# Changes to a nanobody modelled against a DUF2203 family protein

The target was a DUF2203 family protein from an Acidobacteriota bacterium.

Target sequence: MSNNWFTPHTARLAAQRLEPLASRVSREFRRLQVVAPMPVTEGPVEPAYFAAVCRFHRVARRLSHEGVLFRDLAKGWFEFPARRAGRTVLLAWRLGEPVPAGWSERGQRDGPLRLDESGPWDDPADAS

Starting nanobody and first template, numbered sequentially along the chain: EVQLVESGGGLVQAGGSLRLSCVASGITFNLPFMAWYRQPPGNERDWVATILDTITFYADSVKGRFTVSRDNAKNTLYLQMNSLEPEDTATYYCWDYLNEIWGQGTLVTVSS

Modelled complex:
Amino acid sequence: MSNNWFTPHTARLAAQRLEPLASRVSREFRRLQVVAPMPVTEGPVEPAYFAAVCRFHRVARRLSHEGVLFRDLAKGWFEFPARRAGRTVLLAWRLGEPVPAGWSERGQRDGPLRLDESGPWDDPADAS
Amino acid sequence: EVQLVESGGGLVQAGGSLRLSCVASGITFNLPFMAWYRQPPGNERDWVATILDTITFYADSVKGRFTVSRDNAKNTLYLQMNSLEPEDTATYYCWDYLNEIWGQGTLVTVSS
């Protein structure tokens, strides 16, 4: 059985390990935004868009398979799912900032981040 | 685990409209990179539309008639289908590119 959540500590370690990949995801998305504004014809995606979409997909799926969620691709904001006191919360990962940048309740994703990292944080290693 | 559940299918007369929903559930969900596919009776699954963040792409056969959209607060992907034709009859599936999962499908039947 796989455990799909993080603690602030494991999120920090994952962010360090995954930073190059997350930077590539953000960079490939920004490249898409630069070339994307032309109207799409009635046919398949133009070859340039297709190549850019494929490059983004390849790196994005790799990052997603590590358990990382995408909050705002243009800003390079990601999230790690975590459990605090038995509830699902989201640890914020903003490229270039210390990890976590804060956390939010899953249902309060658009609200301000909470900065207090005190627990209890459920550790996937303790789940069975 | 992430699950995708489509709904909104049914019987409609040609020229009519339907709105399909694909609701995602699970701890890891968000919908930046999703698609709709359809499988006509006795045929293979065909691509219909893709949404990547704010960018949308459509198959020629549906462009101008179908609109893909998303409501992140509800974890729901939509397909608005207008000016339906009998050739649009199919089971419609949503696909999540990042989690690589399909929904179970919702049947749309367009009668003449």

All structures and binding outcomes described here came from computation, not experiment.

## I27Y, F33H and D53A

The first variant changed CDR1 residues I27, which lay against target P81, and F33, which contacted target F56 and H57, together with CDR2 residue D53, beside target F29. It was predicted to perform far worse than the template and was discarded. No reliable binding arrangement emerged. The more polar histidine may have suited the aromatic patch poorly, but no change was isolated.

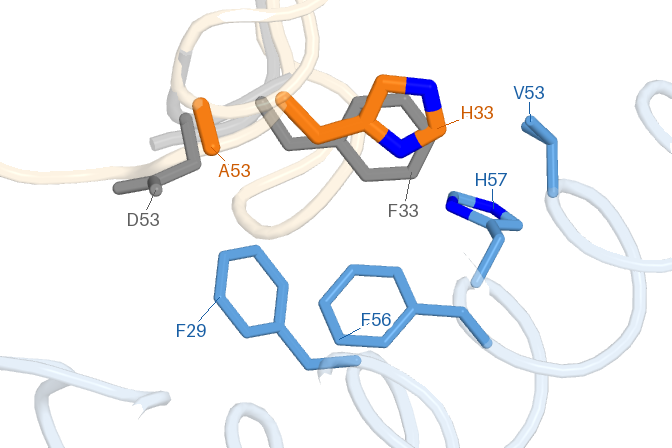
F33H and D53A near target F29, V53, F56 and H57, with old side chains gray, new ones orange and target residues blue. In every panel, a dashed line is a polar contact in that particular model; some don't hold up in repeat predictions, and the text doesn't count them.

## N99T

In CDR3, N99 only grazed target S64. Threonine rendered the binder less sticky in the model and was not kept. It grazed S64 just as lightly, while binder K63 lost its contact with target T41. These small differences did not clearly explain the decline.

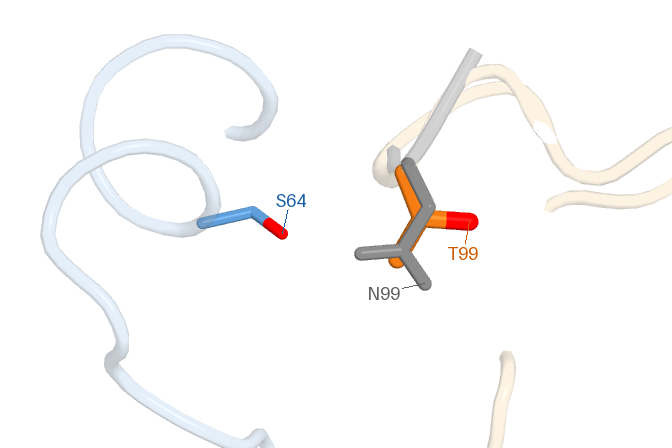
N99T beside target S64.

## I27V, F29L and F33L

In CDR1, I27 met target P81, F29 brushed target L69, R106 and R109, and F33 rested on target F56 and H57. Once all three were replaced, the predicted interaction weakened sharply, and the template stood. The model could not place the variant with confidence. Each replacement was hydrophobic but smaller, suggesting that size or aromatic shape mattered somewhere among them.

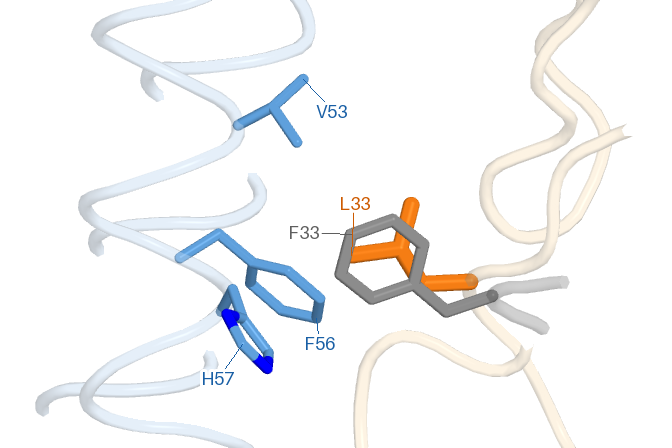
F33L with target V53, F56 and H57.

## G26N

The backbone of G26 in CDR1 formed a hydrogen bond to target R106. The asparagine form was predicted to perform on a par with the template and was not adopted. N26 held no steady target contact, and binder K63 left target T41, so both interactions appeared dispensable.

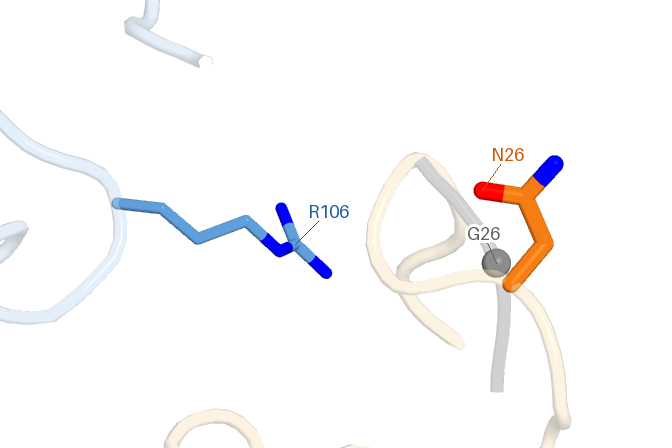
G26N near target R106.

## Y97R

Y97 in CDR3 lay against H57 on a target helix. Arginine made the modelled binder much less sticky and was rejected. With no dependable structure to inspect, a plausible reason was that a flexible, charged chain could not replace a flat ring against the histidine.

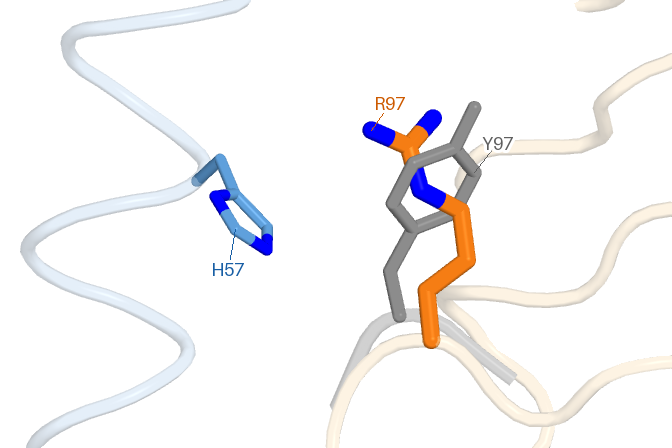
Y97R with target H57.

## G26L, T28N and L98T

In CDR1, G26 bonded to target R106 and T28 touched target L69, while L98 in CDR3 contacted target A60, S64 and F70. With the three changes introduced, the computed interaction weakened greatly, and none was kept. The complex was left unresolved. The shorter, more polar T98 may have underfilled a largely hydrophobic site, although the other changes could also have contributed.

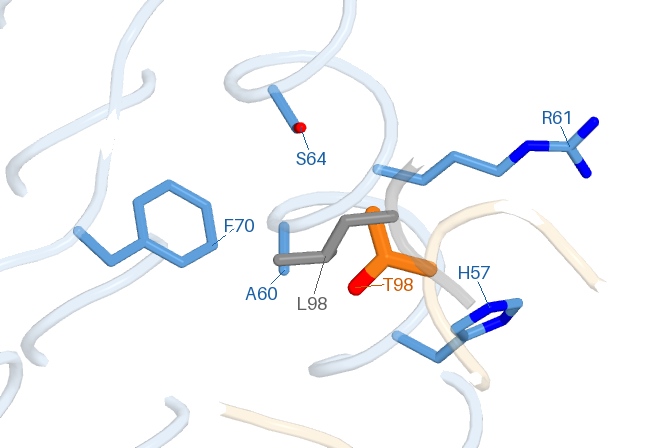
L98T among target H57, A60, R61, S64 and F70.

## I55E

I55 in CDR2 rested on target A36. The glutamate form was predicted to fare far worse than the template, which remained in place. No trustworthy pose was obtained. Alanine offers a carboxylate no partner, so placing a charge against this nonpolar surface was probably costly.

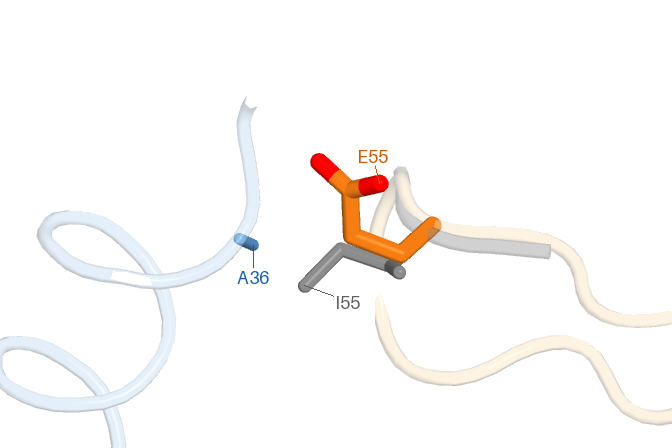
I55E near target A36, with the variant laid onto the template's pose.

## G26D, I27E and F29E

Three acidic residues entered CDR1, where G26 had bonded to target R106, I27 had met target P81, and F29 had lightly touched target L69, R106 and R109. They left the binder less sticky by prediction and were set aside.

The pose shifted. D26 made no steady contact, while E27 and E29 formed backbone hydrogen bonds to target R106. Binder F33 exchanged target H57 for A60, F70 and L73, binder L52 lost target F56, and binder I55 lost target A36. The added charges formed no salt bridges, which may have left the disturbed packing uncompensated.

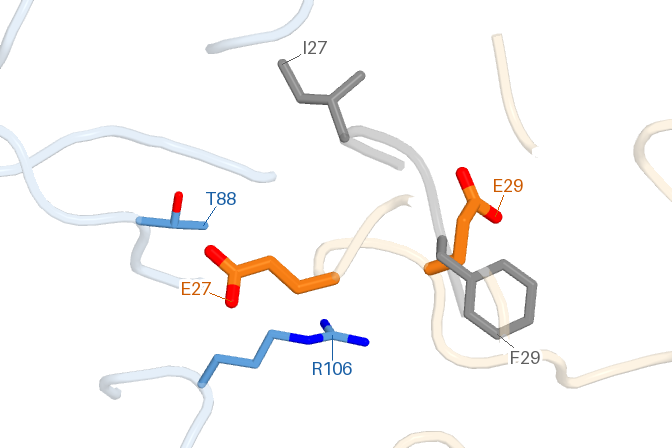
I27E and F29E near target T88 and R106, with the old binder laid onto the new pose.

## E100Q

E100 in CDR3 formed a salt bridge with target R61. Once glutamine was introduced, the predicted interaction weakened severely, so glutamate stayed. The variant had no confidently modelled position. Because glutamine has nearly the same shape but is neutral, the negative charge was probably what mattered.

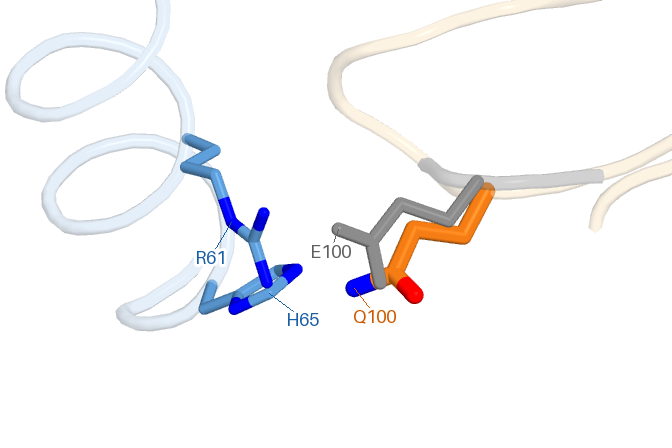
E100Q near target R61 and H65, with the variant laid onto the template's pose.

## I27Q

This variant changed only I27, the CDR1 residue against target P81. The glutamine form performed worse than the template in the model and was dropped. Q27 merely skimmed target R106, and binder I55 moved from target A36 to Q33. Glutamine seemingly gave up packing without gaining a firm polar interaction in return.

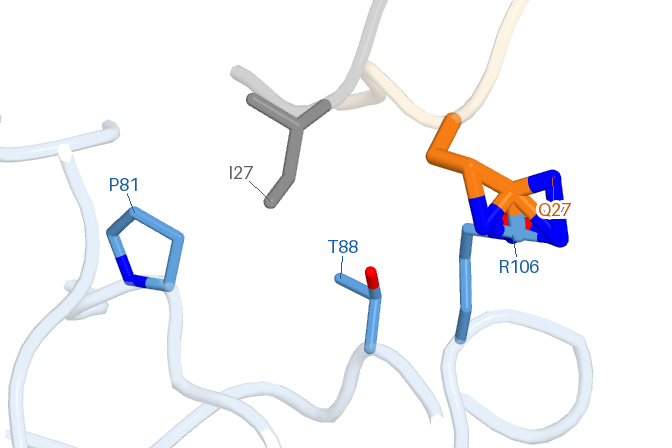
I27Q with target P81, T88 and R106.

## P32W

P32 in CDR1 contacted target F70. Tryptophan left the binder about as sticky as before by prediction and was not carried forward. W32 reached both F70 and L73 of the target, but binder N30 lost its hydrogen bond to the F70 backbone. The gain and the loss may have cancelled.

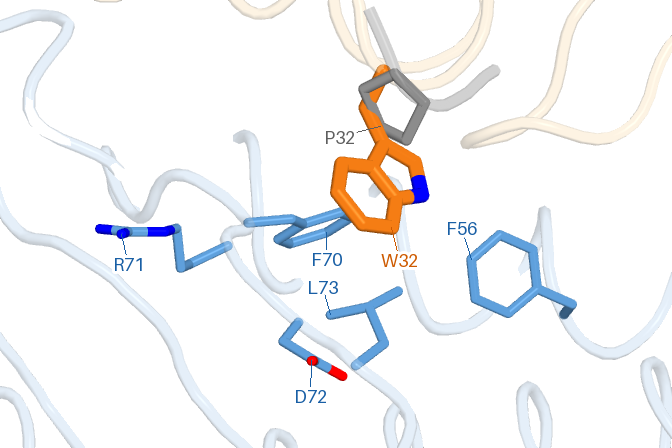
P32W with target F56, F70, R71, D72 and L73.

## L98H

L98 in CDR3 sat against target A60, S64 and F70. With histidine there, the computed interaction weakened drastically, and the template was retained. No convincing complex formed in the model. The polar ring was probably a poor match for the nonpolar surfaces of A60 and F70.

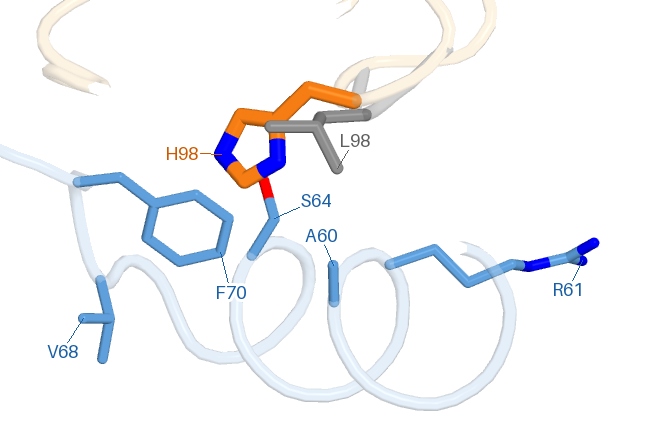
L98H among target A60, R61, S64, V68 and F70, with the variant laid onto the template's pose.

## T56L, Y97S and L98R

T56 in CDR2 scarcely reached target V40, whereas in CDR3, Y97 contacted target H57 and L98 contacted target A60, S64 and F70. The triple variant was predicted to perform far worse than the template and was discarded. Its placement was uncertain. Losing the ring at 97 and the hydrophobic chain at 98 echoed earlier losses, though the individual effects could not be separated.

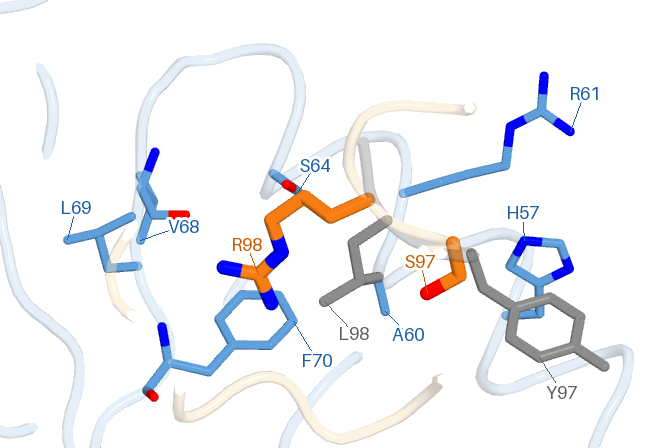
L98R and Y97S near target H57, A60, R61, S64, V68, L69 and F70, with the variant laid onto the template's pose.

## L52I

L52 in CDR2 packed against target L32 and F56. Isoleucine rendered the modelled binder stickier, and this variant became the template.

I52 kept both contacts and added target F29 and V53, suggesting that branching nearer the backbone fitted this hydrophobic patch better. Binder F29 settled against target L69, and binder D53 gained target L73 while coming close to the like charge of target D72. The gain came despite this, and despite binder I55 losing target A36 and binder K63 losing target T41.

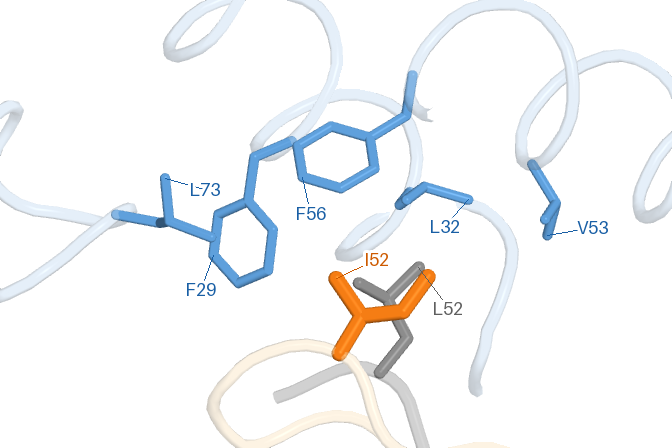
L52I among target F29, L32, V53, F56 and L73.

## I27E, F29Y and P32V

In CDR1 of the new template, I27 had no steady target contact, F29 lay against target L69, L90 and R106, and P32 touched target F70. Once the three changes were introduced, the predicted interaction strengthened, and all were carried forward.

The pose shifted, and E27 formed a salt bridge with target R83, a hydrogen bond to T88 and a backbone hydrogen bond to R106. Y29 had no steady contact, V32 reached target F70 and L73, and binder L98 gained a backbone hydrogen bond to target H65. The salt bridge, absent from the earlier variant carrying E27, may have helped, but no single change could be credited.

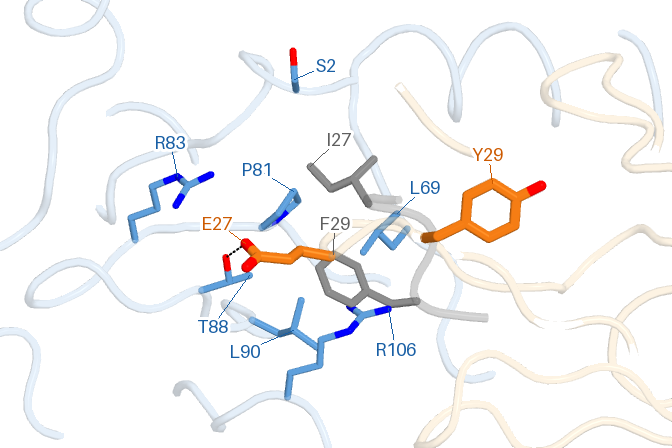
F29Y and I27E with target S2, L69, P81, R83, T88, L90 and R106.

## L98F

L98 in CDR3 now contacted target A60, R61, S64 and F70, with a backbone hydrogen bond to H65. The phenylalanine form was predicted to outperform the template and replaced it. F98 preserved all these contacts, although binder V32 lost target L73. With no new partners, the gain perhaps came from a larger nonpolar ring filling the same site more completely, consistent with the poor showing of variants carrying threonine, histidine or arginine here.

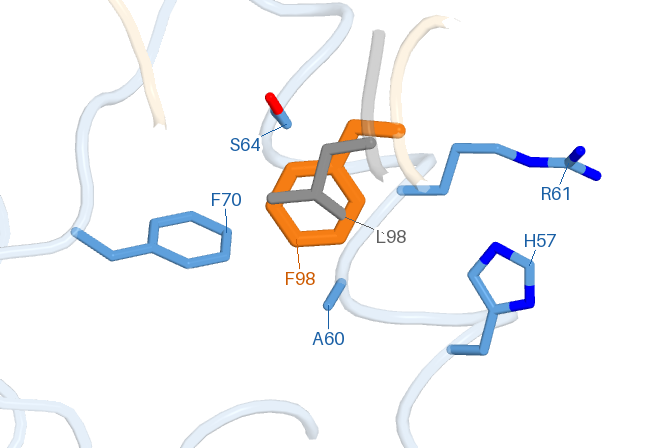
L98F among target H57, A60, R61, S64 and F70.

## The resulting design

The best design overall carried I27E, F29Y, P32V, L52I and L98F. It had a confidently modelled interface and was predicted to bind far better than the starting nanobody.

Final sequence: EVQLVESGGGLVQAGGSLRLSCVASGETYNLVFMAWYRQPPGNERDWVATIIDTITFYADSVKGRFTVSRDNAKNTLYLQMNSLEPEDTATYYCWDYFNEIWGQGTLVTVSS

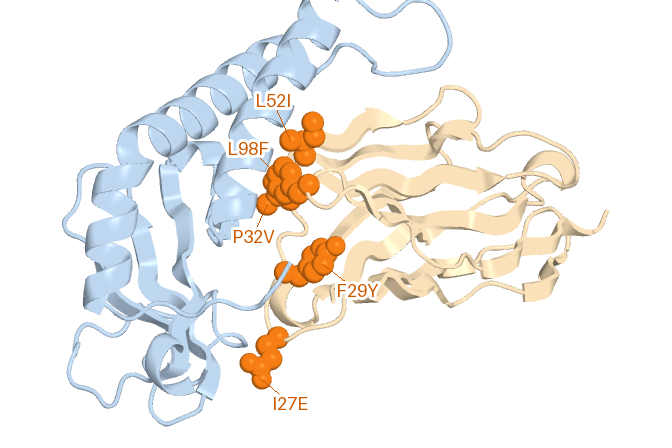
The final complex, with the target pale blue, the binder pale orange and side chains that differ from the start as orange spheres.

## What the predictions favored

The predictions favored hydrophobic packing on the target's helices, flanked by acidic residues paired with arginines. In CDR3, they favored phenylalanine at 98 against target A60 and F70, tyrosine at 97 against H57, and glutamate at 100 opposite R61. In CDR2, isoleucines at 52 and 55 covered the patch formed by target F29, L32, A36 and F56.

In CDR1, the best design retained F33 against target F56 and H57, T28 against L69, and N30 bonded to the target backbone. Its E27 paired with target R83, although support for that choice, as for keeping F33, came only from combined changes. Positions 26 and 32 tolerated asparagine and tryptophan, respectively.

The predictions disfavored polar or charged side chains at 98, arginine at 97, glutamate at 55 and removal of the charge at 100. Glutamine at 27, threonine at 99 and a cluster of unpaired acidic residues in CDR1 also lowered predicted binding.